Biochemist: The target is a UBC-like protein from Glarea lozoyensis: MPAVIPRPFKLLEELEEGEKGSGDTYTSLGLADGDDMQMVNWNGTILGPPHSVHENRIYSLRIIAPLPNPNKKTAQYPKGTPGYPVERPEVYFVNQINLPCVNPETGFVNQEQLAGVENWSQNLSMSRILIALRNSMGLPANKKRPQPAEGSTYKQ

The starting design is a 71-residue minibinder: QEISERSRRRFKFIIRILSNFLKEALKNGGDKEDIKFALKFIEKIEKDNDYPDDKKKQFEAFLKILKEKLQ

Predicted starting complex, target first:
Amino acid sequence: MPAVIPRPFKLLEELEEGEKGSGDTYTSLGLADGDDMQMVNWNGTILGPPHSVHENRIYSLRIIAPLPNPNKKTAQYPKGTPGYPVERPEVYFVNQINLPCVNPETGFVNQEQLAGVENWSQNLSMSRILIALRNSMGLPANKKRPQPAEGSTYKQ
Amino acid sequence: QEISERSRRRFKFIIRILSNFLKEALKNGGDKEDIKFALKFIEKIEKDNDYPDDKKKQFEAFLKILKEKLQ
């Protein structure tokens, strides 16, 4: 069995890459609480791609790297959920967007509908999801979809 | 080299995470695969010029203990 990447080192790697701007200037990733040693809550941003209805809009996202939860038992994890990075992160748009993989009432991202990250593995990352979302905004099927008012947000 | 305030805060955060990992490894025996990931991460930070060499001296104690646990 391949070794599981320990949660703290996976998240530290992603924090370092987000802070260093590892070659992608159109997305950003960082901790929401810089003092949270559990590194659960993250903020992401995406600049809408050119030549789309999203152009020049800045989308804020909330990303949750789940903790292991032995009390949350599912069919896939009958002994409790293992947490990030074995589990995928939970990803929510803060700003409203009309994109097929995004729940129009909550902003929740259905990553199974998002090319590049549909099959989660611990070697993917939160930044890869942000990049995949930006790529999705620019797809021919998506780049002309009518959008909510710029700056509008989902209700908390 | 001058350390930005962001790099200083990030280095302190890294040290806190490593200290917590080491405390758990000393108490519970530590999984050897987890220790290997810790060593790889420290090596990456040692090579990062955003962090000054005098701050990186703090890794000497971590490396000694982690390598002993890997034995």
């Amino acid at each position: 069995m391949p070794a599981v990447i320990p949660r703290p080192f996976k998240l530290l790697e992603e924090l370092e890459e987000g802070e260093k701007g590892s070659g992608d200037t159109y997305t950003s990733l960082g901790l929401a609480d810089g003092d949270d040693m559990q590194m659960v809550n993250w903020n992401g941003t995406i600049l809408g791609p050119p030549h789309s209805v999203h152009e020049n809009r800045i989308y804020s996202l909330r990303i949750i790297a789940p903790l292991p939860n032995p009390n949350k038992k599912t069919a896939q994890y009958p002994k409790g959920t293992p947490g990030y990075p074995v589990e995928r992160p939970e990803v929510y748009f803060v700003n409203q967007i009309n994109l097929p993989c995004v729940n129009p009432e909550t902003g929740f991202v259905n990553q199974e509908q998002l090319a590049g990250v549909e099959n989660w593995s611990q070697n993917l990352s939160m930044s890869r999801i942000l990049i995949a979302l930006r790529n999705s905004m620019g797809l021919p099927a998506n780049k002309k979809r009518p959008q909510p008012a710029e700056g509008s947000t989902y209700k908390q | 080299q001058e350390i930005s305030e962001r790099s200083r805060r990030r280095f302190k955060f890294i040290i806190r995470i490593l200290s917590n990992f080491l405390k758990e490894a000393l108490k519970n025996g530590g999984d050897k695969e987890d220790i290997k990931f810790a060593l790889k991460f420290i090596e990456k930070i040692e090579k990062d010029n955003d962090y000054p060499d005098d701050k990186k001296k703090q890794f000497e104690a971590f490396l000694k203990i982690l390598k002993e646990k890997l034995q």

How does it sit?

Structural biologist: Every structure and binding effect here is calculated, not measured. Two binder helices cover a target helix and nearby loops. Binder Phe13 nestles among target Leu12, Leu15, Leu31, Met37 and Met39, while binder Leu18, Phe21, Ala38 and Phe41 surround target Phe9. Salt bridges line the edges.

Biochemist: Take a binder mutant with threonine in place of Ser4, glycine in place of Ala38, arginine in place of Lys44 and alanine in place of Glu60.

Structural biologist: Predicted binding is greatly reduced. Gly38 only grazes target Phe9, and glycine may also loosen the helix. Arg44 moves its salt bridge from target Glu13 to Glu16, which binder Arg10 stops pairing with. Positions 4 and 60 make no lasting contact.

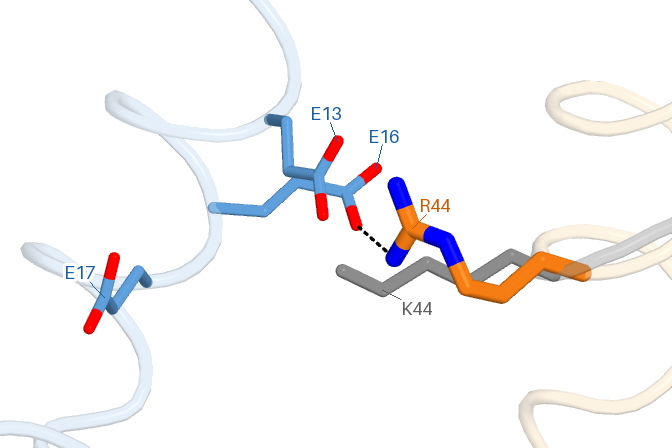
Arginine (orange) in place of Lys44 (gray), near target Glu13, Glu16 and Glu17 (blue). Here and below, any dashes link polar atoms that lie close in one sampled model; the discussion ignores those that don't recur across predictions.

Biochemist: What about leucine in place of Phe13, lysine in place of Arg16, phenylalanine in place of Leu18 and methionine in place of Ile45?

Structural biologist: This is a far poorer predicted binder, with no dependable placement. Leucine may underfill the hydrophobic patch that Phe13 covers, though the mutations cannot be separated.

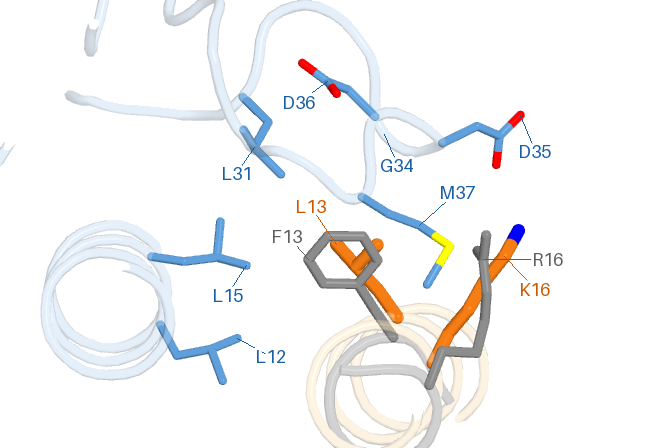
Leucine in place of Phe13 and lysine in place of Arg16, near target Leu12, Leu15, Asp35 and Met37.

Biochemist: And lysine in place of Arg6, with tyrosine in place of Glu33?

Structural biologist: The modelled interaction gets much weaker. Yet Lys6 keeps the salt bridge to target Glu19, and Tyr33 still rests against target Ala3, so the contacts leave this unexplained.

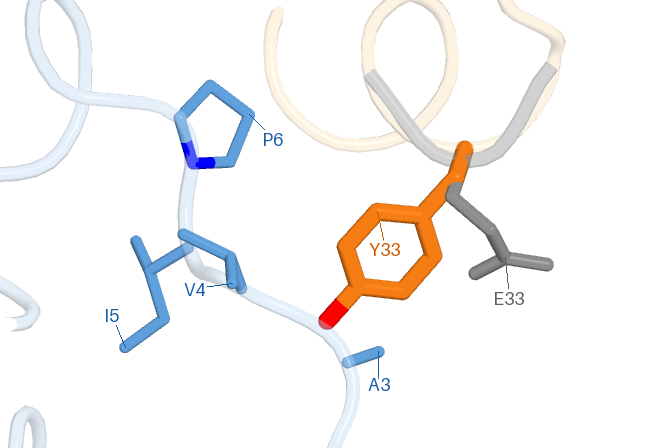
Tyrosine in place of Glu33, near target Ala3, Val4, Ile5 and Pro6.

Biochemist: Alanine in place of Ile14 and tyrosine in place of Phe37?

Structural biologist: Together they are predicted to impair binding severely, leaving the binder's position uncertain. Phe37 lies against target Ile5 and Pro6. Ile14 only brushes target Leu12 and Glu16, but its bulk may support neighbouring side chains.

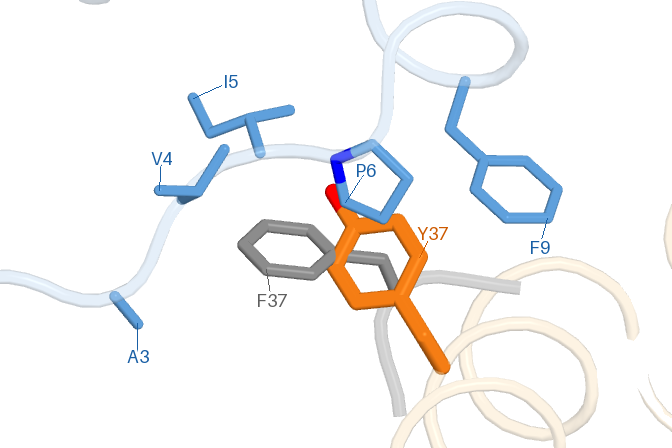
Tyrosine in place of Phe37, near target Ile5, Pro6 and Phe9.

Biochemist: Suppose we have isoleucine in place of Phe13, methionine in place of Phe21, phenylalanine in place of Glu33 and arginine in place of Phe41.

Structural biologist: That is predicted to destabilize the complex greatly, and no reliable arrangement emerges. The lost rings cover target Phe9, Leu12 and their neighbours, a greasy surface that probably suits arginine poorly.

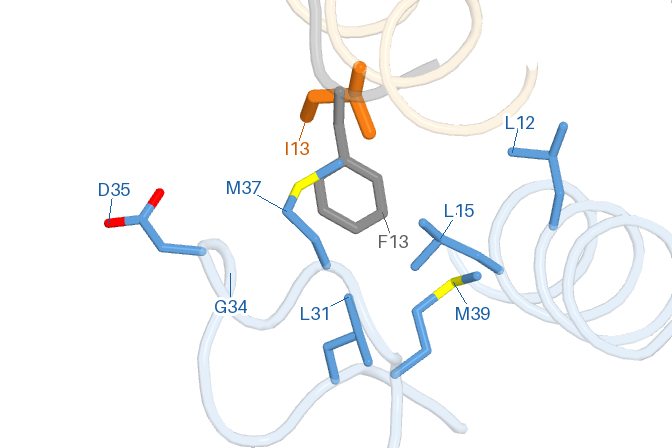
Isoleucine in place of Phe13, near target Leu12, Leu15, Leu31 and Met37.

Biochemist: How about asparagine in place of Gln1, proline in place of Glu5, valine in place of Ile17 and tyrosine in place of Phe37?

Structural biologist: Predicted binding is reduced. Val17 keeps target Leu12 and trades Met37 for Met39, while Tyr37 retains target Ile5 and Pro6. Binder Asp50 loses its salt bridge to target Lys20, and binder Phe41 leaves target Glu16. Positions 1 and 5 have no stable partner, though proline might disturb the first helix.

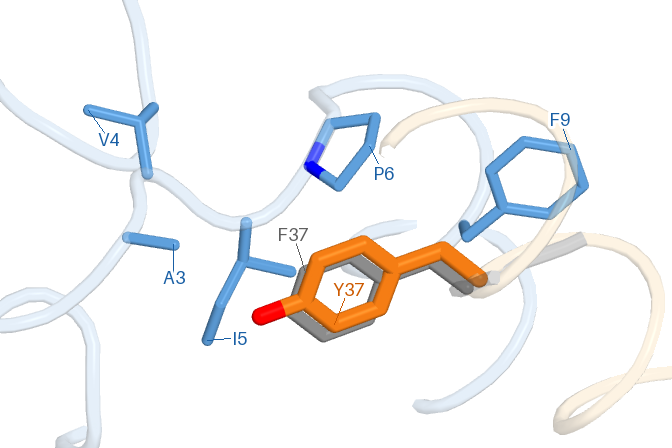
Tyrosine in place of Phe37, beside target Ile5, Pro6 and Phe9.

Biochemist: Histidine in place of Arg6, asparagine in place of Arg16, phenylalanine in place of Ala38 and arginine in place of Tyr51?

Structural biologist: The modelled interaction gets far weaker, with no trustworthy geometry. The original arginines pair with target Glu19 and Asp35, and Tyr51 hydrogen-bonds to target Glu16. All are put at risk, and Phe38 may crowd target Phe9.

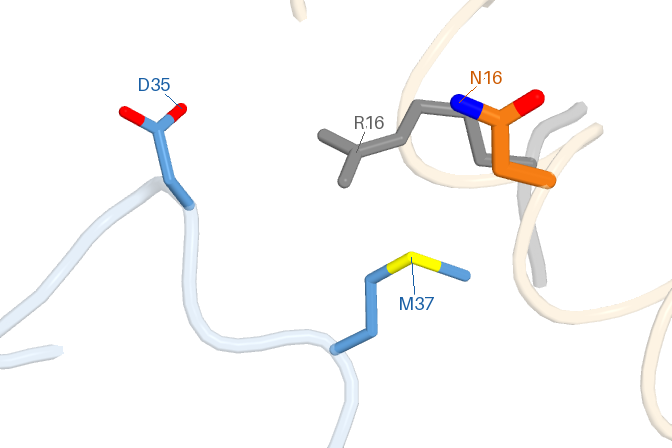
Asparagine in place of Arg16, near target Asp35 and Met37.

Biochemist: Consider methionine in place of Arg6, tyrosine in place of Glu33, alanine in place of Lys44 and asparagine in place of Asp50.

Structural biologist: This mutant is a much poorer predicted binder and cannot be placed with confidence. It removes the charges that pair with target Glu19, Glu13 and Lys20, plausibly weakening the polar rim.

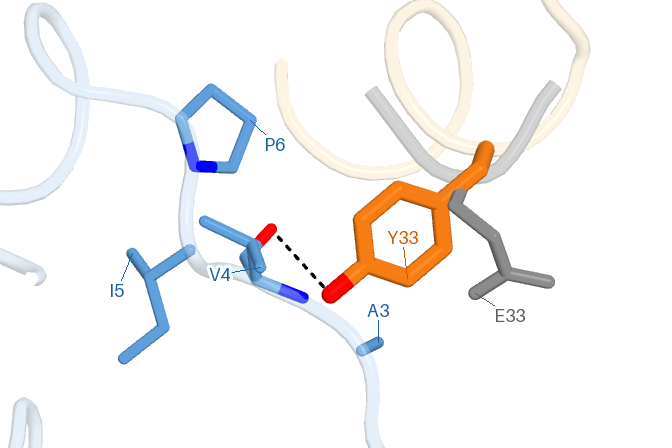
Tyrosine in place of Glu33, beside target Ala3 and Pro6.

Biochemist: What of just glycine in place of Ala38 and arginine in place of Lys44?

Structural biologist: Predicted binding is again sharply reduced, now without a credible pose. Arginine preserves the charge facing target Glu13, whereas glycine removes the methyl group touching target Phe9. I suspect glycine, but neither is isolated.

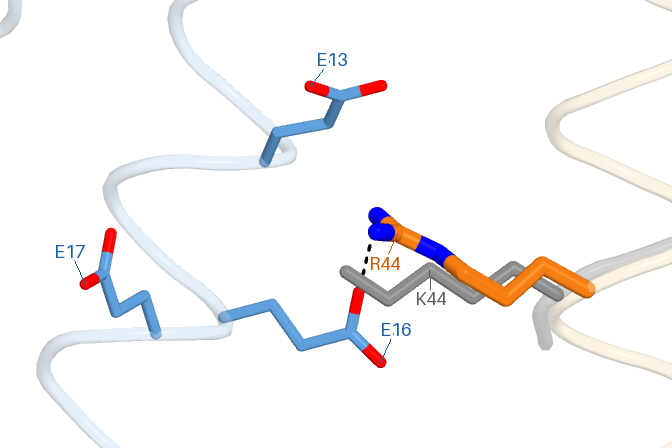
Arginine in place of Lys44, near target Glu13 and Glu16.

Biochemist: Valine in place of Arg16 and proline in place of Asp34?

Structural biologist: These are predicted to destabilize the complex badly, and the docking is unresolved. Valine cannot form a salt bridge with target Asp35, and proline may distort the second helix where it meets target Pro6.

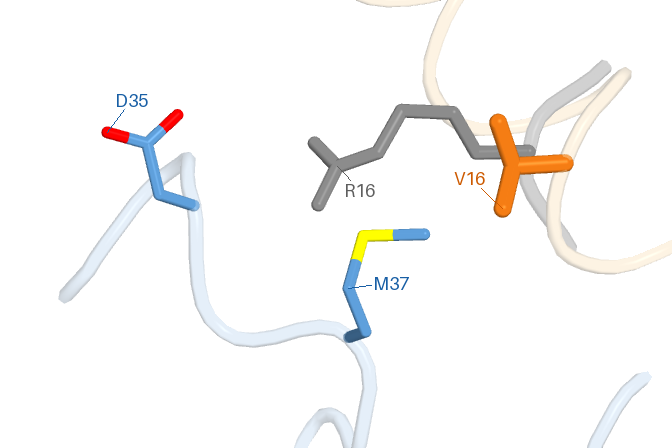
Valine in place of Arg16, near target Asp35 and Met37.

Biochemist: And tyrosine in place of Arg10, with leucine in place of Phe13?

Structural biologist: The pair is predicted to impair binding heavily, with no convincing fit. Tyrosine lacks the charge that engages target Glu16 and Glu19, and leucine again offers the hydrophobic patch less surface.

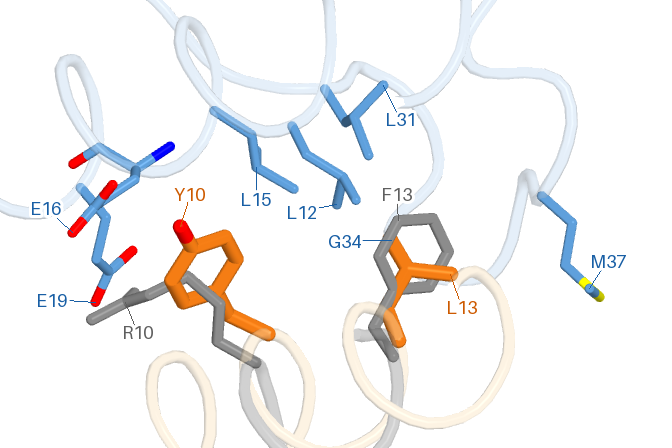
Tyrosine in place of Arg10 and leucine in place of Phe13, near target Leu12, Leu15, Glu16 and Glu19.

Biochemist: Methionine in place of Arg16 and asparagine in place of Lys44?

Structural biologist: The result is a far poorer predicted binder whose orientation is uncertain. Both replacements are neutral, so losing the salt bridges to target Asp35 and Glu13 may contribute.

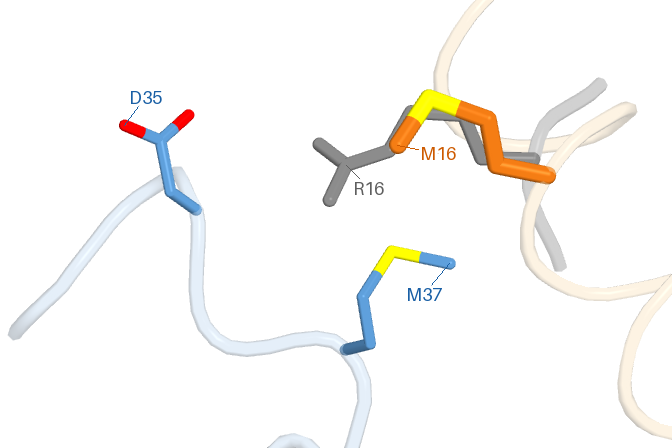
Methionine in place of Arg16, near target Asp35 and Met37.

Biochemist: How about leucine in place of Arg10, valine in place of Ile17, glutamine in place of Glu43 and arginine in place of Lys44?

Structural biologist: Predicted binding is greatly improved, and this mutant becomes the parent sequence. Leu10 gives up salt bridges but lies against target Leu15, Glu16 and Glu19, while Arg44 switches from target Glu13 to Glu16. Binder Ile14 gains contact with that glutamate as Ile45 loses it. Val17 again exchanges target Met37 for Met39, and Gln43 has no steady partner. Valine and arginine also appear in poorer mutants, so context seems to matter: perhaps Leu10 frees target Glu16 for Arg44.

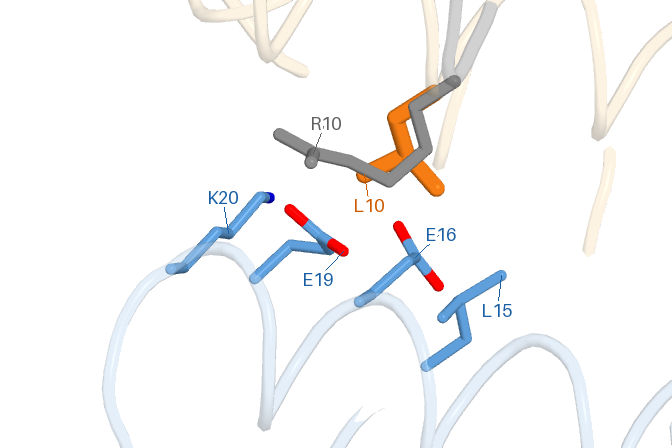
Leucine in place of Arg10, near target Leu15, Glu16 and Glu19.

Biochemist: On that parent sequence, lysine in place of Arg16 and tryptophan in place of Phe41?

Structural biologist: The modelled interaction gets much weaker. Lys16 still touches target Met37 but loses the salt bridge to Asp35, perhaps because it is shorter. Trp41 keeps target Phe9 and Leu12 but loses Glu13, and binder Ile14 slips off target Glu16.

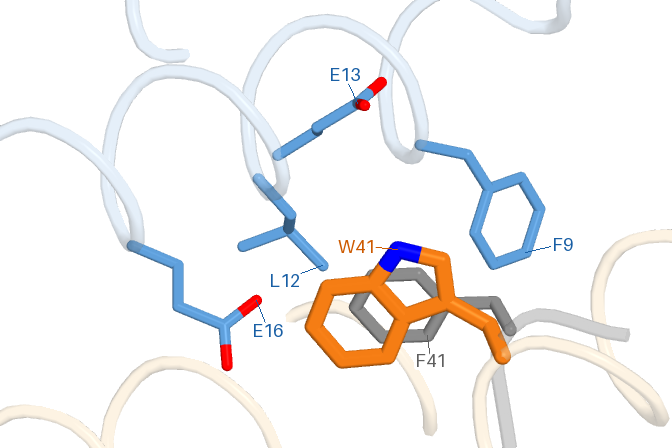
Tryptophan in place of Phe41, near target Phe9, Leu12 and Glu13.

Biochemist: Glutamate in place of Lys27 and tyrosine in place of Phe37?

Structural biologist: This is a better predicted binder, and both mutations join the parent sequence. Tyr37 keeps target Ile5 and Pro6, adds Phe9 and hydrogen-bonds to Glu13. Position 27 has no lasting contact before or after. Tyrosine's earlier mutants show no such bond, so Arg44's move away from target Glu13 may make room for it.

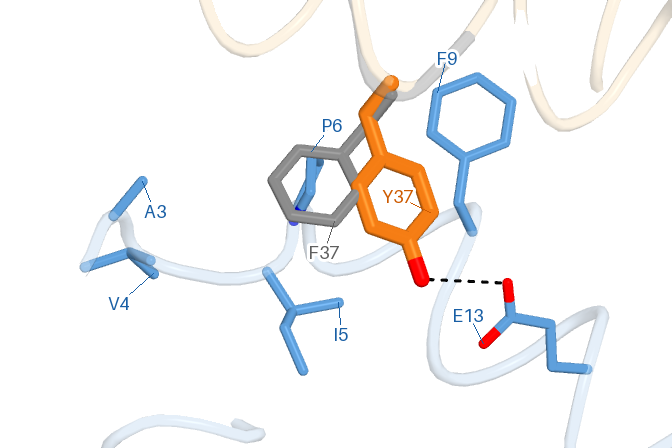
Tyrosine in place of Phe37, near target Ile5, Pro6, Phe9 and Glu13.

Biochemist: Then tyrosine in place of Phe13, valine in place of Ile14, tyrosine in place of Phe21 and phenylalanine in place of Tyr51?

Structural biologist: They are predicted to impair binding greatly. Tyr13 hydrogen-bonds to the backbone of target Gly34 but leaves Leu12 and Asp36. Val14 and Phe51 both lose target Glu16, the latter lacking the hydroxyl for a hydrogen bond, while Tyr21 stays on target Phe9. Binder Arg6 and Arg16 lose their salt bridges, and a new one from binder Arg9 to target Glu19 apparently cannot compensate.

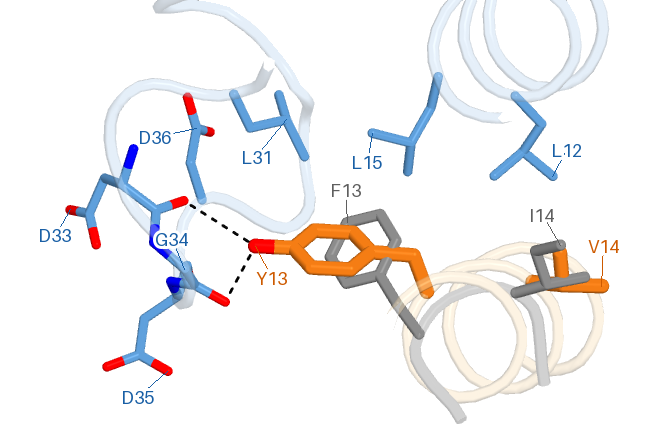
Tyrosine in place of Phe13 and valine in place of Ile14, near target Leu12, Leu15 and Gly34.

Biochemist: Which design comes out best?

Structural biologist: The one carrying Leu10, Val17, Glu27, Tyr37, Gln43 and Arg44, a far better predicted binder than the start, with a confidently modelled interface: QEISERSRRLFKFIIRVLSNFLKEALENGGDKEDIKYALKFIQRIEKDNDYPDDKKKQFEAFLKILKEKLQ

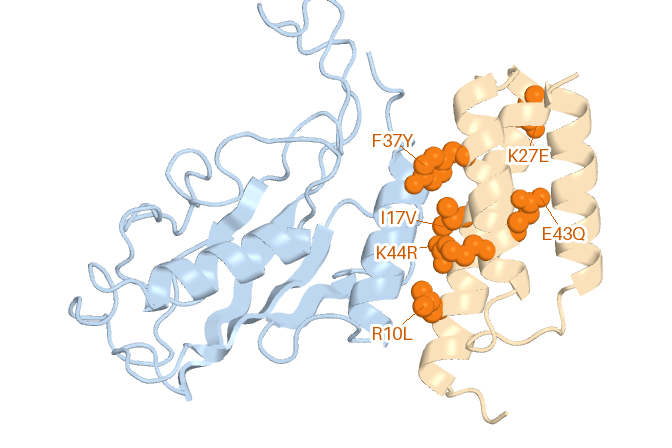
The final complex, with the target pale blue, the binder pale orange and the changed side chains as orange spheres.

Biochemist: So what does this target want?

Structural biologist: The predictions favor a hydrophobic centre: binder Phe13 among the target's leucines and methionines, aliphatic side chains at 10, 14 and 17, and Leu18, Phe21, Ala38 and Phe41 around target Phe9. At the rim, they favor binder Arg6, Arg16 and Arg44 facing target Glu19, Asp35 and Glu16, and binder Asp48 and Asp50 facing target Lys20. In this setting, tyrosines at 37 and 51 supply hydrogen bonds to target Glu13 and Glu16.

Although each comes with other mutations, the predictions argue against replacing binder Phe13, Arg16 or Phe41, shrinking Ile14, and putting glycine or proline into the contacting helices.